Engineer: The surface this antibody Fv covers on Helicobacter pylori acetate kinase takes in a helix, the loop after it, and neighboring strands and loops.

Target: MEILVLNLGSSSIKFKLFDMKENKPLASGLAEKIGEEIGQLKIKSHLHHNDQELKEKLVIKDHASGLLMIRENLTKMGIIKDFNQIDAIGHRVVQGGINSMPQS

Starting design: VH: EVQLVESGGGLVQPGGSLRLSCAASGFTFSDYYMNWVRQAPGKGLEWVGQIYPKRLGSTTHYAESVKGRFTISRDDSKNSLYLQMNSLKTEDTAVYYCARDGLGPNSPLAYWGQGTTVTVSS VL: DIVMTQTPLSLSVTPGQPASISCKSSQSLDYPKYNGLLNWVLQKPGQSPQRLIYEVSKRDSGVPDRFSGSGSGTDFTLKISRVEAEDVGVYYCMQGGLKHTFGQGTKLEIK

Computed backbone of the complex, before any changes:
């Protein structure tokens, strides 16, 4: 059972992907400066004996785009096979936070 | 059917520049990750770099051997992938292939072009 | 970068006999929900490369069932149960993560 935990700020998405059955992190990262002229995406693998890391400077238009970039890079890095393999998405939210992500 | 056709190869002196093209057809080019792979005469395959789709900022990655000298770009309106090669060295002599990539475990380098030859010689 | 190491680098096989090629990766290619991103590519004489196997053991369309892939972690194997003349060429293992890397290649010849 794989869970994606999101912490949403006004211009950021912090995430952790976790294997609940084995109680292990699979990946973590941060999309930041969302909506700014140039943003940044960081993703790190936590797979056993795998130290893949992505650091990219790019335009991240909104939180929906940021989440799409996270999902696709996790898939491209081979950390997940496709996004439908994530069994649940958990949110750590402040009051008035997101129970579902904004769509572009 | 998926087709990838490389062009722009030729003879160039060390320190020179050359631009390769890859014309794509038979699929929605803008949705796909694209790669360059090269093969020096009598040698094995060497990954050169990749470019992401526009939806992901067209981000590029390069092998260390070409970083700073080669630039990958794409023009989705022309279904074309490009490789700009600067400060060429004799060790850059190779056949250059473009190859399609995407998401999922069945996507890595599933389709290849026929290649274009670059010769860097005095 | 993930280094891929193949053995042997050359293999000469009597038609009808089996062949086996080993590939070792410098990092684990194990992933939680599938076999991993290990691929096998064949380049026949005078041709462009073509992928044979993806996800360790899955054959691409049109690849005969005499080809089989196996392995996990850092150790992978391509087997040809009965080599035929059309199997001549150079076989590469390739990891399919963020940056692709190839093994050195194994040249298969008929003796």
């Amino acid at each position: 059972m794989e869970i994606l935990v999101l912490n949403l700020g006004s211009s950021s998405i912090k995430f952790k992907l976790f294997d609940m059955k084995e109680n292990k992190p699979l990946a973590s990262g941060l999309a930041e400066k969302i909506g700014e002229e140039i943003g940044q995406l960081k993703i790190k693998s936590h797979l056993h004996h795998n130290d893949q890391e992505l650091k990219e400077k790019l335009v991240i238009k909104d939180h929906a785009s940021g989440l799409l970039m996270i999902r696709e890079n996790l898939t491209k890095m081979g950390i997940i096979k496709d996004f439908n393999q994530i069994d649940a998405i958990g949110h750590r939210v402040v009051q008035g936070g997101i129970n579902s992500m904004p769509q572009s | 059917e998926v087709q990838l056709v490389e062009s722009g190869g030729g003879l160039v002196q060390p320190g020179g520049s050359l631009r390769l093209s890859c014309a794509a057809s038979g699929f929605t080019f803008s949705d796909y990750y694209m790669n360059w792979v090269r093969q020096a005469p009598g040698k094995g395959l060497e990954w050169v770099g990749q470019i992401y789709p526009k939806r992901l900022g067209s981000t590029t990655h390069y092998a260390e051997s070409v970083k700073g000298r080669f630039t990958i770009s794409r023009d989705d309106s022309k279904n074309s992938l490009y490789l700009q090669m600067n400060s060429l060295k004799t060790e850059d002599t190779a056949v250059y292939y473009c190859a399609r990539d995407g998401l999922g475990p069945n996507s890595p380098l599933a389709y290849w072009g026929q290649g274009t030859t670059v010769t860097v010689s005095s | 970068d993930i280094v891929m190491t193949q053995t042997p680098l050359s293999l000469s096989v009597t038609p009808g006999q089996p062949a086996s090629i080993s590939c070792k990766s410098s990092q684990s290619l194990d992933y939680p929900k599938y076999n991993g991103l290990l691929n096998w590519v064949l380049q026949k004489p005078g041709q462009s490369p073509q992928r044979l196997i993806y996800e360790v053991s899955k054959r691409d369309s049109g690849v005969p069932d005499r080809f089989s892939g196996s392995g996990s972690g850092t150790d992978f194997t391509l087997k040809i149960s009965r080599v035929e003349a059309e199997d001549v060429g150079v076989y590469y293992c390739m990891q399919g993560g963020l940056k692709h890397t190839f093994g050195q290649g194994t040249k298969l010849e008929i003796k």

How do they meet?

Analyst: All structures and outcomes here are computed, with no experimental measurements. Binder residues carry H: or L: for the heavy or light chain, target residues have no prefix, and each chain is numbered sequentially. The heavy chain mainly covers the helix around E72 and K76, while the light chain reaches the loops at L47–Q52 and G78–K81.

Engineer: What is the expected effect of H:Y52→E/H:P105→I/L:Y31→F?

Analyst: Binding is expected to diminish greatly. Originally, H:Y52 hydrogen-bonds to N73, H:P105 rests against K81, and L:Y31 hydrogen-bonds to N50 and Q52. The variant cannot be placed reliably, so its contacts are unknown.

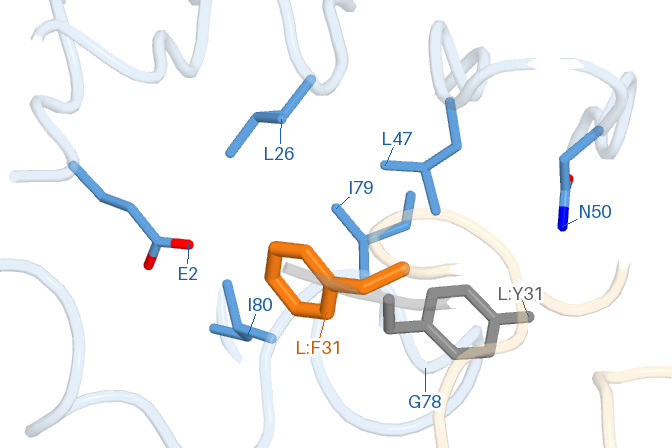
L:Y31→F overlaid on the earlier pose near L47, N50 and G78, with the old side chain gray, the new one orange and target residues blue. Dashes in these pictures mark polar contacts in a single prediction; the description keeps to bonds found in a majority of the models.

Engineer: Should I expect H:P105→G/L:L37→F to boost binding?

Analyst: No, expect a decline. The original residues contact K81 and G78, respectively. Glycine may loosen CDR-H3 and phenylalanine may crowd the target loop, but there is no dependable pose to confirm either.

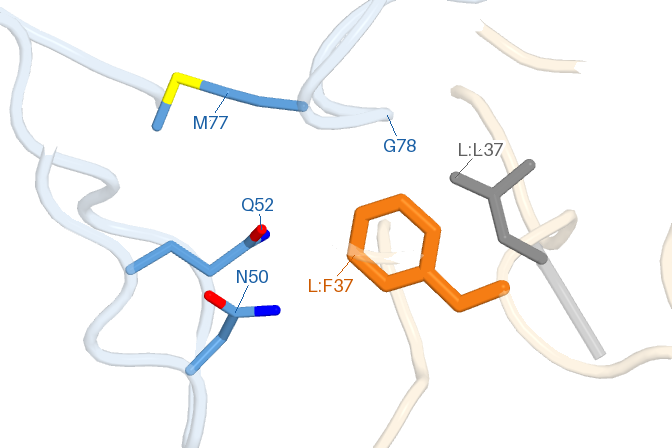
L:L37→F overlaid on the earlier pose near M77 and G78.

Engineer: If we introduce H:R55→K/L:D30→Y, should the binder improve?

Analyst: No, expect a steep decline. H:R55 forms a salt bridge with E72, while L:D30 only grazes L47. Lysine keeps the charge but may miss arginine's reach and geometry. The new pose is uncertain, and either substitution could be responsible.

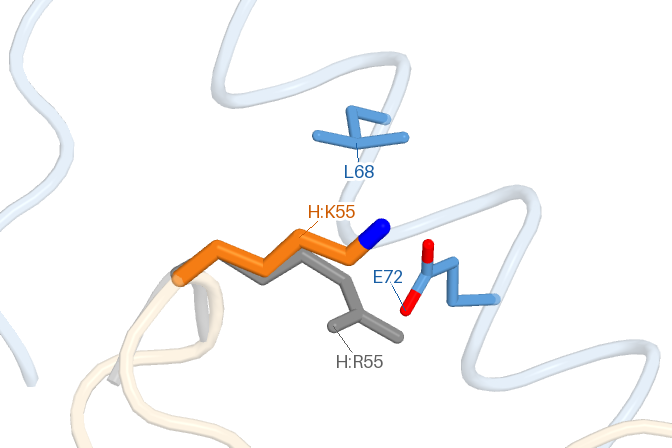
H:R55→K overlaid on the earlier pose near L68 and E72.

Engineer: Could H:L103→I/L:Y34→Q/L:G97→E give a tighter predicted hold?

Analyst: No, a much looser one is predicted. H:L103 lies against E72 and T75, L:Y34 against G78 and K81, and L:G97 skims Q52 and K76. Glutamate may not fit where glycine sits, though the variant's placement is unresolved.

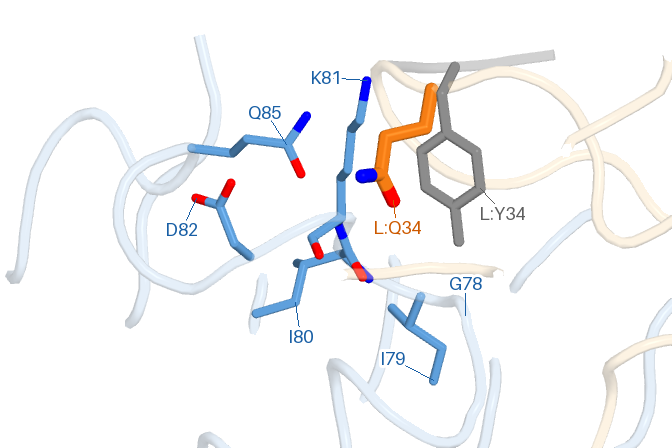
L:Y34→Q overlaid on the earlier pose near G78 and K81.

Engineer: What should H:L56→R/L:L37→Y do to binding?

Analyst: It is expected to weaken sharply. H:L56 nestles against M69 and E72, and L:L37 against G78. Larger, more polar side chains may suit these close contacts poorly, but no trustworthy pose emerges.

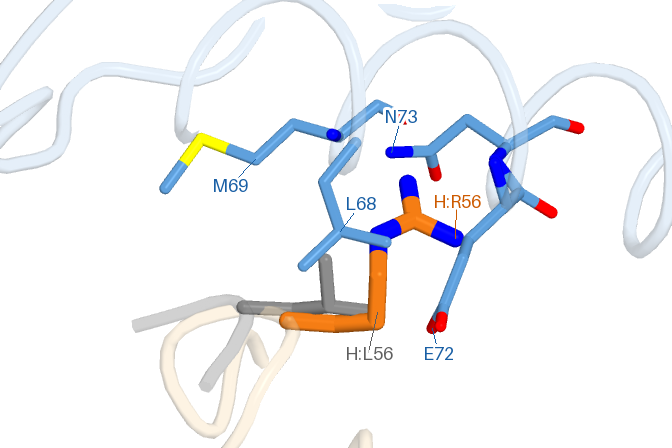
H:L56→R overlaid on the earlier pose near M69 and E72.

Engineer: Is a boost likely from H:Y52→G/H:L103→E?

Analyst: No, expect a large decline, with no settled pose. Glycine removes the side chain that bonds to N73, and glutamate could be repelled by E72, which the leucine touches.

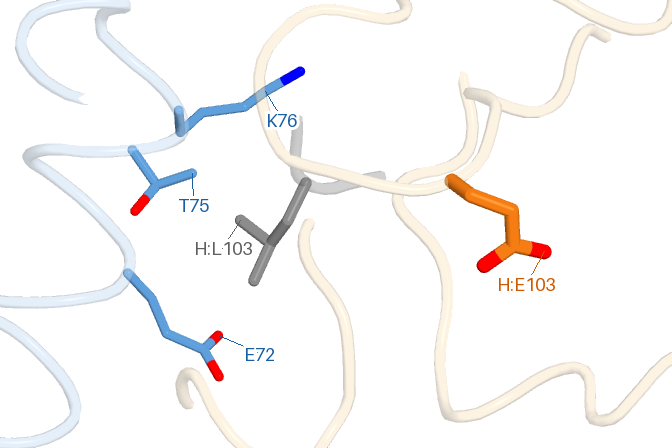
H:L103→E overlaid on the earlier pose near E72, T75 and K76.

Engineer: Should we expect improvement from L:Y34→Q alone?

Analyst: Yes, improvement is expected, and this becomes the running best. In CDR-L1, glutamine keeps tyrosine's hydrogen bond to the G78 backbone and its contact with K81, so the ring appears unnecessary. L:Y31 loses its bonds to N50 and Q52, and the contacts alone do not explain the gain. The earlier decline involving L:Y34→Q probably arose from its companions or the combination.

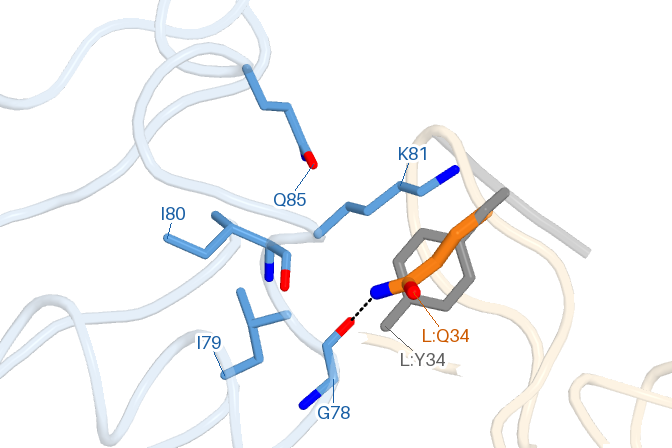
L:Y34→Q beside G78 and K81.

Engineer: On that background, could H:Q50→L/L:Y31→L tighten the modelled hold?

Analyst: No, the predicted hold is far looser. H:Q50 brushes K76, and L:Y31 lies against L47 and G78. Losing a polar group near lysine or a broad aromatic face might matter, but the new contacts cannot be assigned.

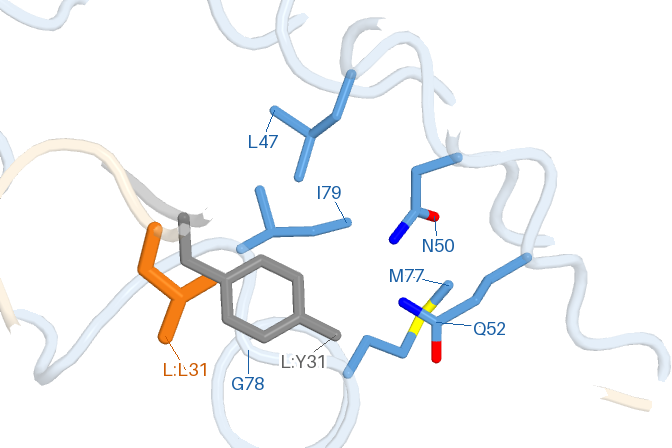
L:Y31→L overlaid on the earlier pose near L47 and G78.

Engineer: What is the expected effect of L:K33→T/L:Q34→Y?

Analyst: Binding is expected to diminish greatly. L:K33 contacts E2 and Q85, whereas threonine meets K81 and bonds to its backbone. The restored tyrosine touches G78 and K81 without the G78 hydrogen bond. Both the shorter reach and the missing bond may contribute.

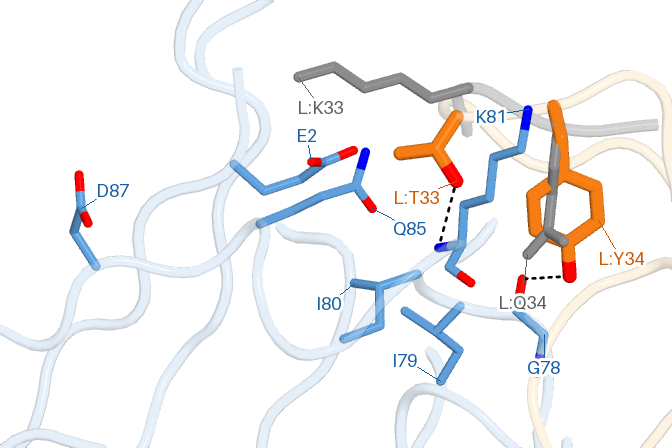
L:K33→T/L:Q34→Y among E2, G78, K81 and Q85.

Engineer: Should I expect a boost from H:G57→R/H:G102→V/L:Y31→H?

Analyst: No, expect a large decline. Arginine gains only glancing contact with V59 and M69, and valine loses glycine's faint touch on K76. Histidine keeps L47 and trades G78 for I79, bonding to its backbone. Elsewhere, bonds to the D51 and H49 backbones disappear, and new contacts with H48 and L54 apparently do not compensate.

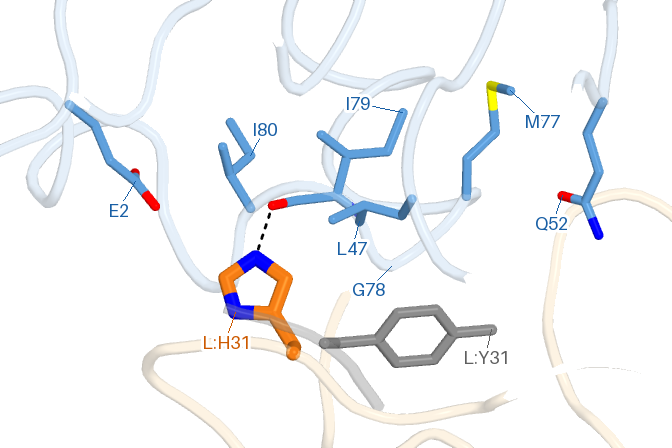
L:Y31→H near L47, G78 and I79.

Engineer: If we introduce L:P32→S/L:Q34→G/L:H100→Y, should the binder improve?

Analyst: Yes, improvement is expected, and all three enter the running best. Where proline touches L47, serine meets L26 and hydrogen-bonds to E2, Q85 and the I79 backbone. It offers a hydroxyl and a backbone NH, both absent from proline. L:G34 gives up glutamine's contacts, and L:Y100, like histidine, only grazes K76. Nearby hydrogen bonding shifts from the H49 and D51 backbones to H48. The serine network is a plausible cause, though no variant isolates it.

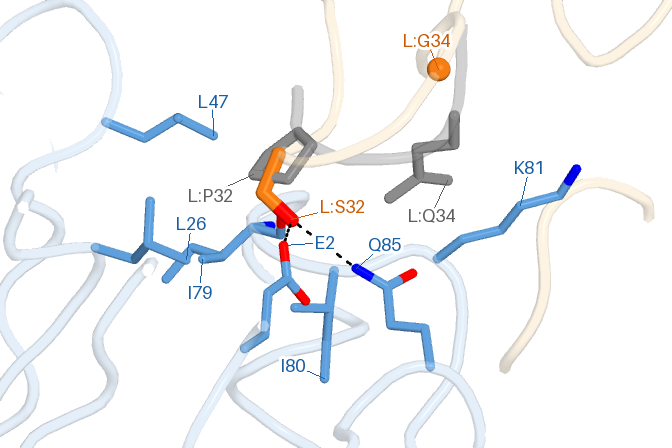
L:P32→S/L:Q34→G near E2, L26, I79 and Q85.

Engineer: Could H:Y33→L/L:L98→Y give a tighter predicted hold?

Analyst: No, a far looser hold is predicted, with no reliable placement. H:Y33 bonds to E72 and leans on K76, and leucine's side chain cannot make that bond. A bulkier tyrosine might also disturb the backbone bond between L:L98 and K76.

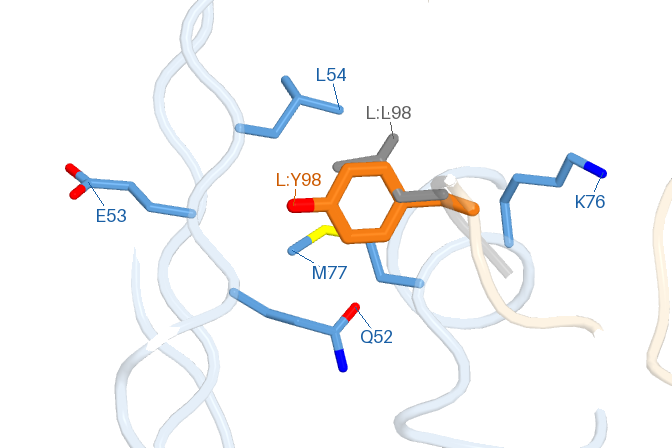
L:L98→Y overlaid on the earlier pose near L54, K76 and M77.

Engineer: What should H:Y52→G/L:K33→N do to binding?

Analyst: It is expected to fall sharply. Glycine loses the N73 bond, and asparagine exchanges lysine's E2 contact and D87 salt bridge for a hydrogen bond to Q85. The bonds from H:Y33 to E72 and L:L98 to K76 also vanish, suggesting a wider disturbance along the helix.

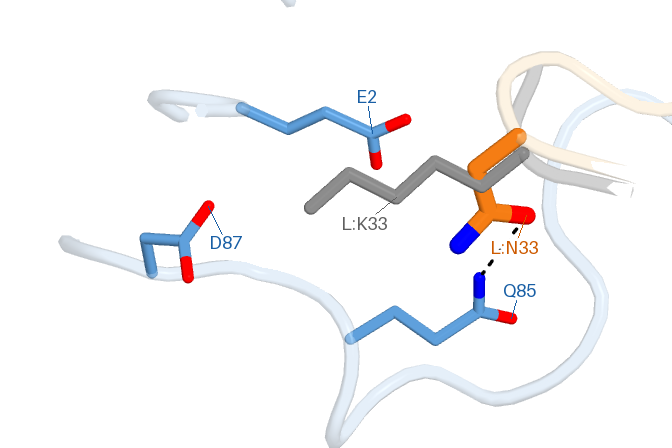
L:K33→N near E2, Q85 and D87.

Engineer: Should I expect H:S107→D/L:S28→E to boost binding?

Analyst: Yes, a boost is predicted, and both join the running best. L:E28 rests against H49, replacing serine's bond and contact with H48. Neither H:S107 nor H:D107 steadily touches the target, yet CDR-H3 contacts change: H:P105 takes over E72 and T75 from H:L103. K76 loses its salt bridge with H:D101 and gains a hydrogen bond from H:Q50. Aspartate may reshape the loop, but the two substitutions' effects cannot be separated.

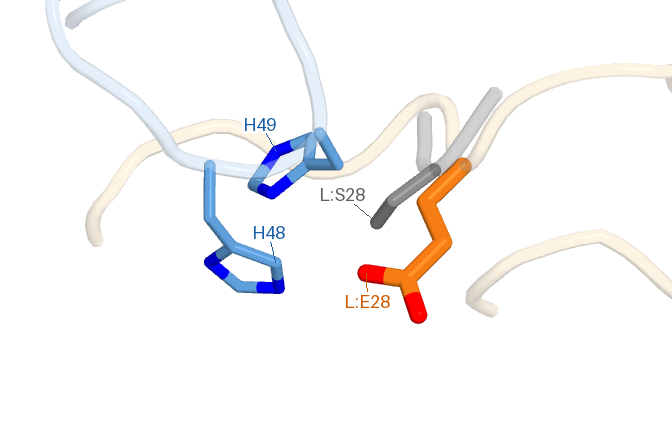
L:S28→E beside H48 and H49.

Engineer: Should we expect improvement from H:P105→D/L:S32→K/L:G97→R?

Analyst: No, expect a steep decline. H:P105 sits against E72, T75 and K76, L:S32 holds its polar network, and the L:G97 backbone bonds to K76. Aspartate near E72 and arginine near K76 could be repelled, and lysine may overfill the serine site. The pose is too uncertain to tell.

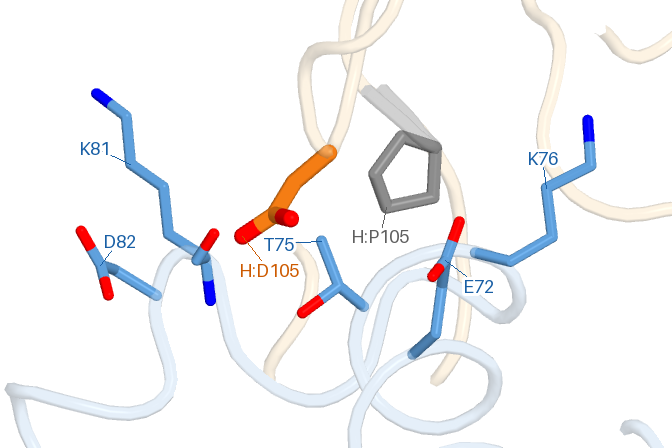
H:P105→D overlaid on the earlier pose near E72, T75 and K76.

Engineer: Could L:Y100→L tighten the modelled hold?

Analyst: No, the predicted hold stays similar, so the running best keeps tyrosine. This CDR-L3 residue now hydrogen-bonds to K76. Leucine makes no steady contact, but the H:D101 salt bridge to K76 returns and may offset the loss.

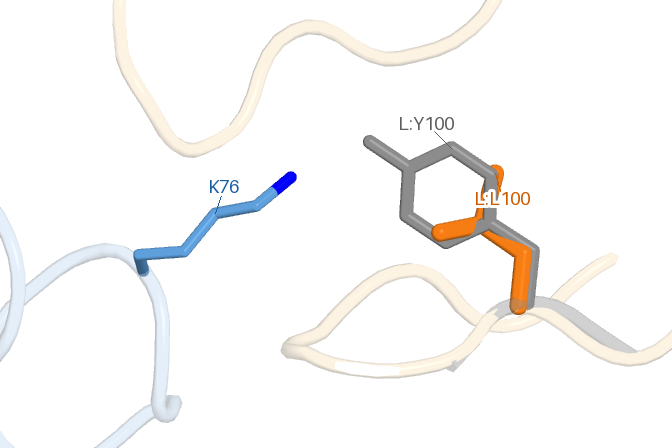
L:Y100→L beside K76.

Engineer: Which design is best overall?

Analyst: The one carrying H:S107→D/L:S28→E/L:P32→S/L:Y34→G/L:H100→Y. It is predicted to be far better than the start, with a confidently modelled interface.

Final design: VH: EVQLVESGGGLVQPGGSLRLSCAASGFTFSDYYMNWVRQAPGKGLEWVGQIYPKRLGSTTHYAESVKGRFTISRDDSKNSLYLQMNSLKTEDTAVYYCARDGLGPNDPLAYWGQGTTVTVSS VL: DIVMTQTPLSLSVTPGQPASISCKSSQELDYSKGNGLLNWVLQKPGQSPQRLIYEVSKRDSGVPDRFSGSGSGTDFTLKISRVEAEDVGVYYCMQGGLKYTFGQGTKLEIK

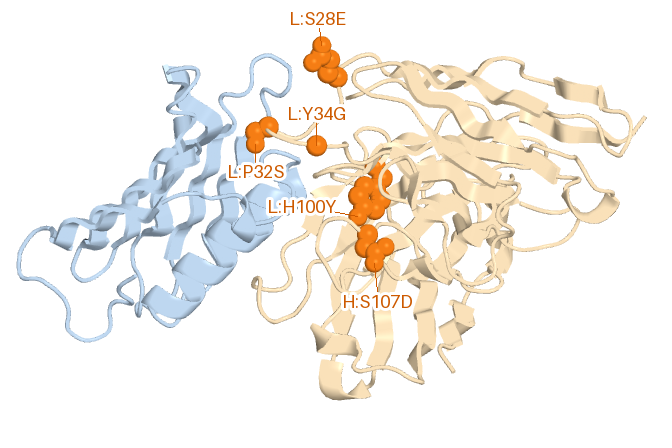
The whole final complex, with the target pale blue, the binder pale orange and side chains that differ from the start as orange spheres.

Engineer: What does this target want from a binder?

Analyst: Along the helix, the predictions favor hydrogen-bonding tyrosines at H:Y33 and H:Y52 for E72 and N73, a salt bridge from H:R55 to E72, and nonpolar packing from H:L56 and H:P105. K76 takes polar partners, here H:Q50, L:Y100 and the L:G97 backbone, though L:Y100 is replaceable. L:L98 covers L54 and M77.

Around the G78–K81 loop, they favor tyrosine's broad face at L:Y31, a small hydrogen-bonding residue at L:S32, and a long, positive L:K33 near E2. The ring of L:Y34 is dispensable.

They disfavor variants that put charges at H:L56, H:L103 or H:P105, place large charged residues at L:G97 or L:S32, or replace H:Y33, H:Y52 or L:Y31. Those cautions come from combined substitutions, so each position's share remains an inference.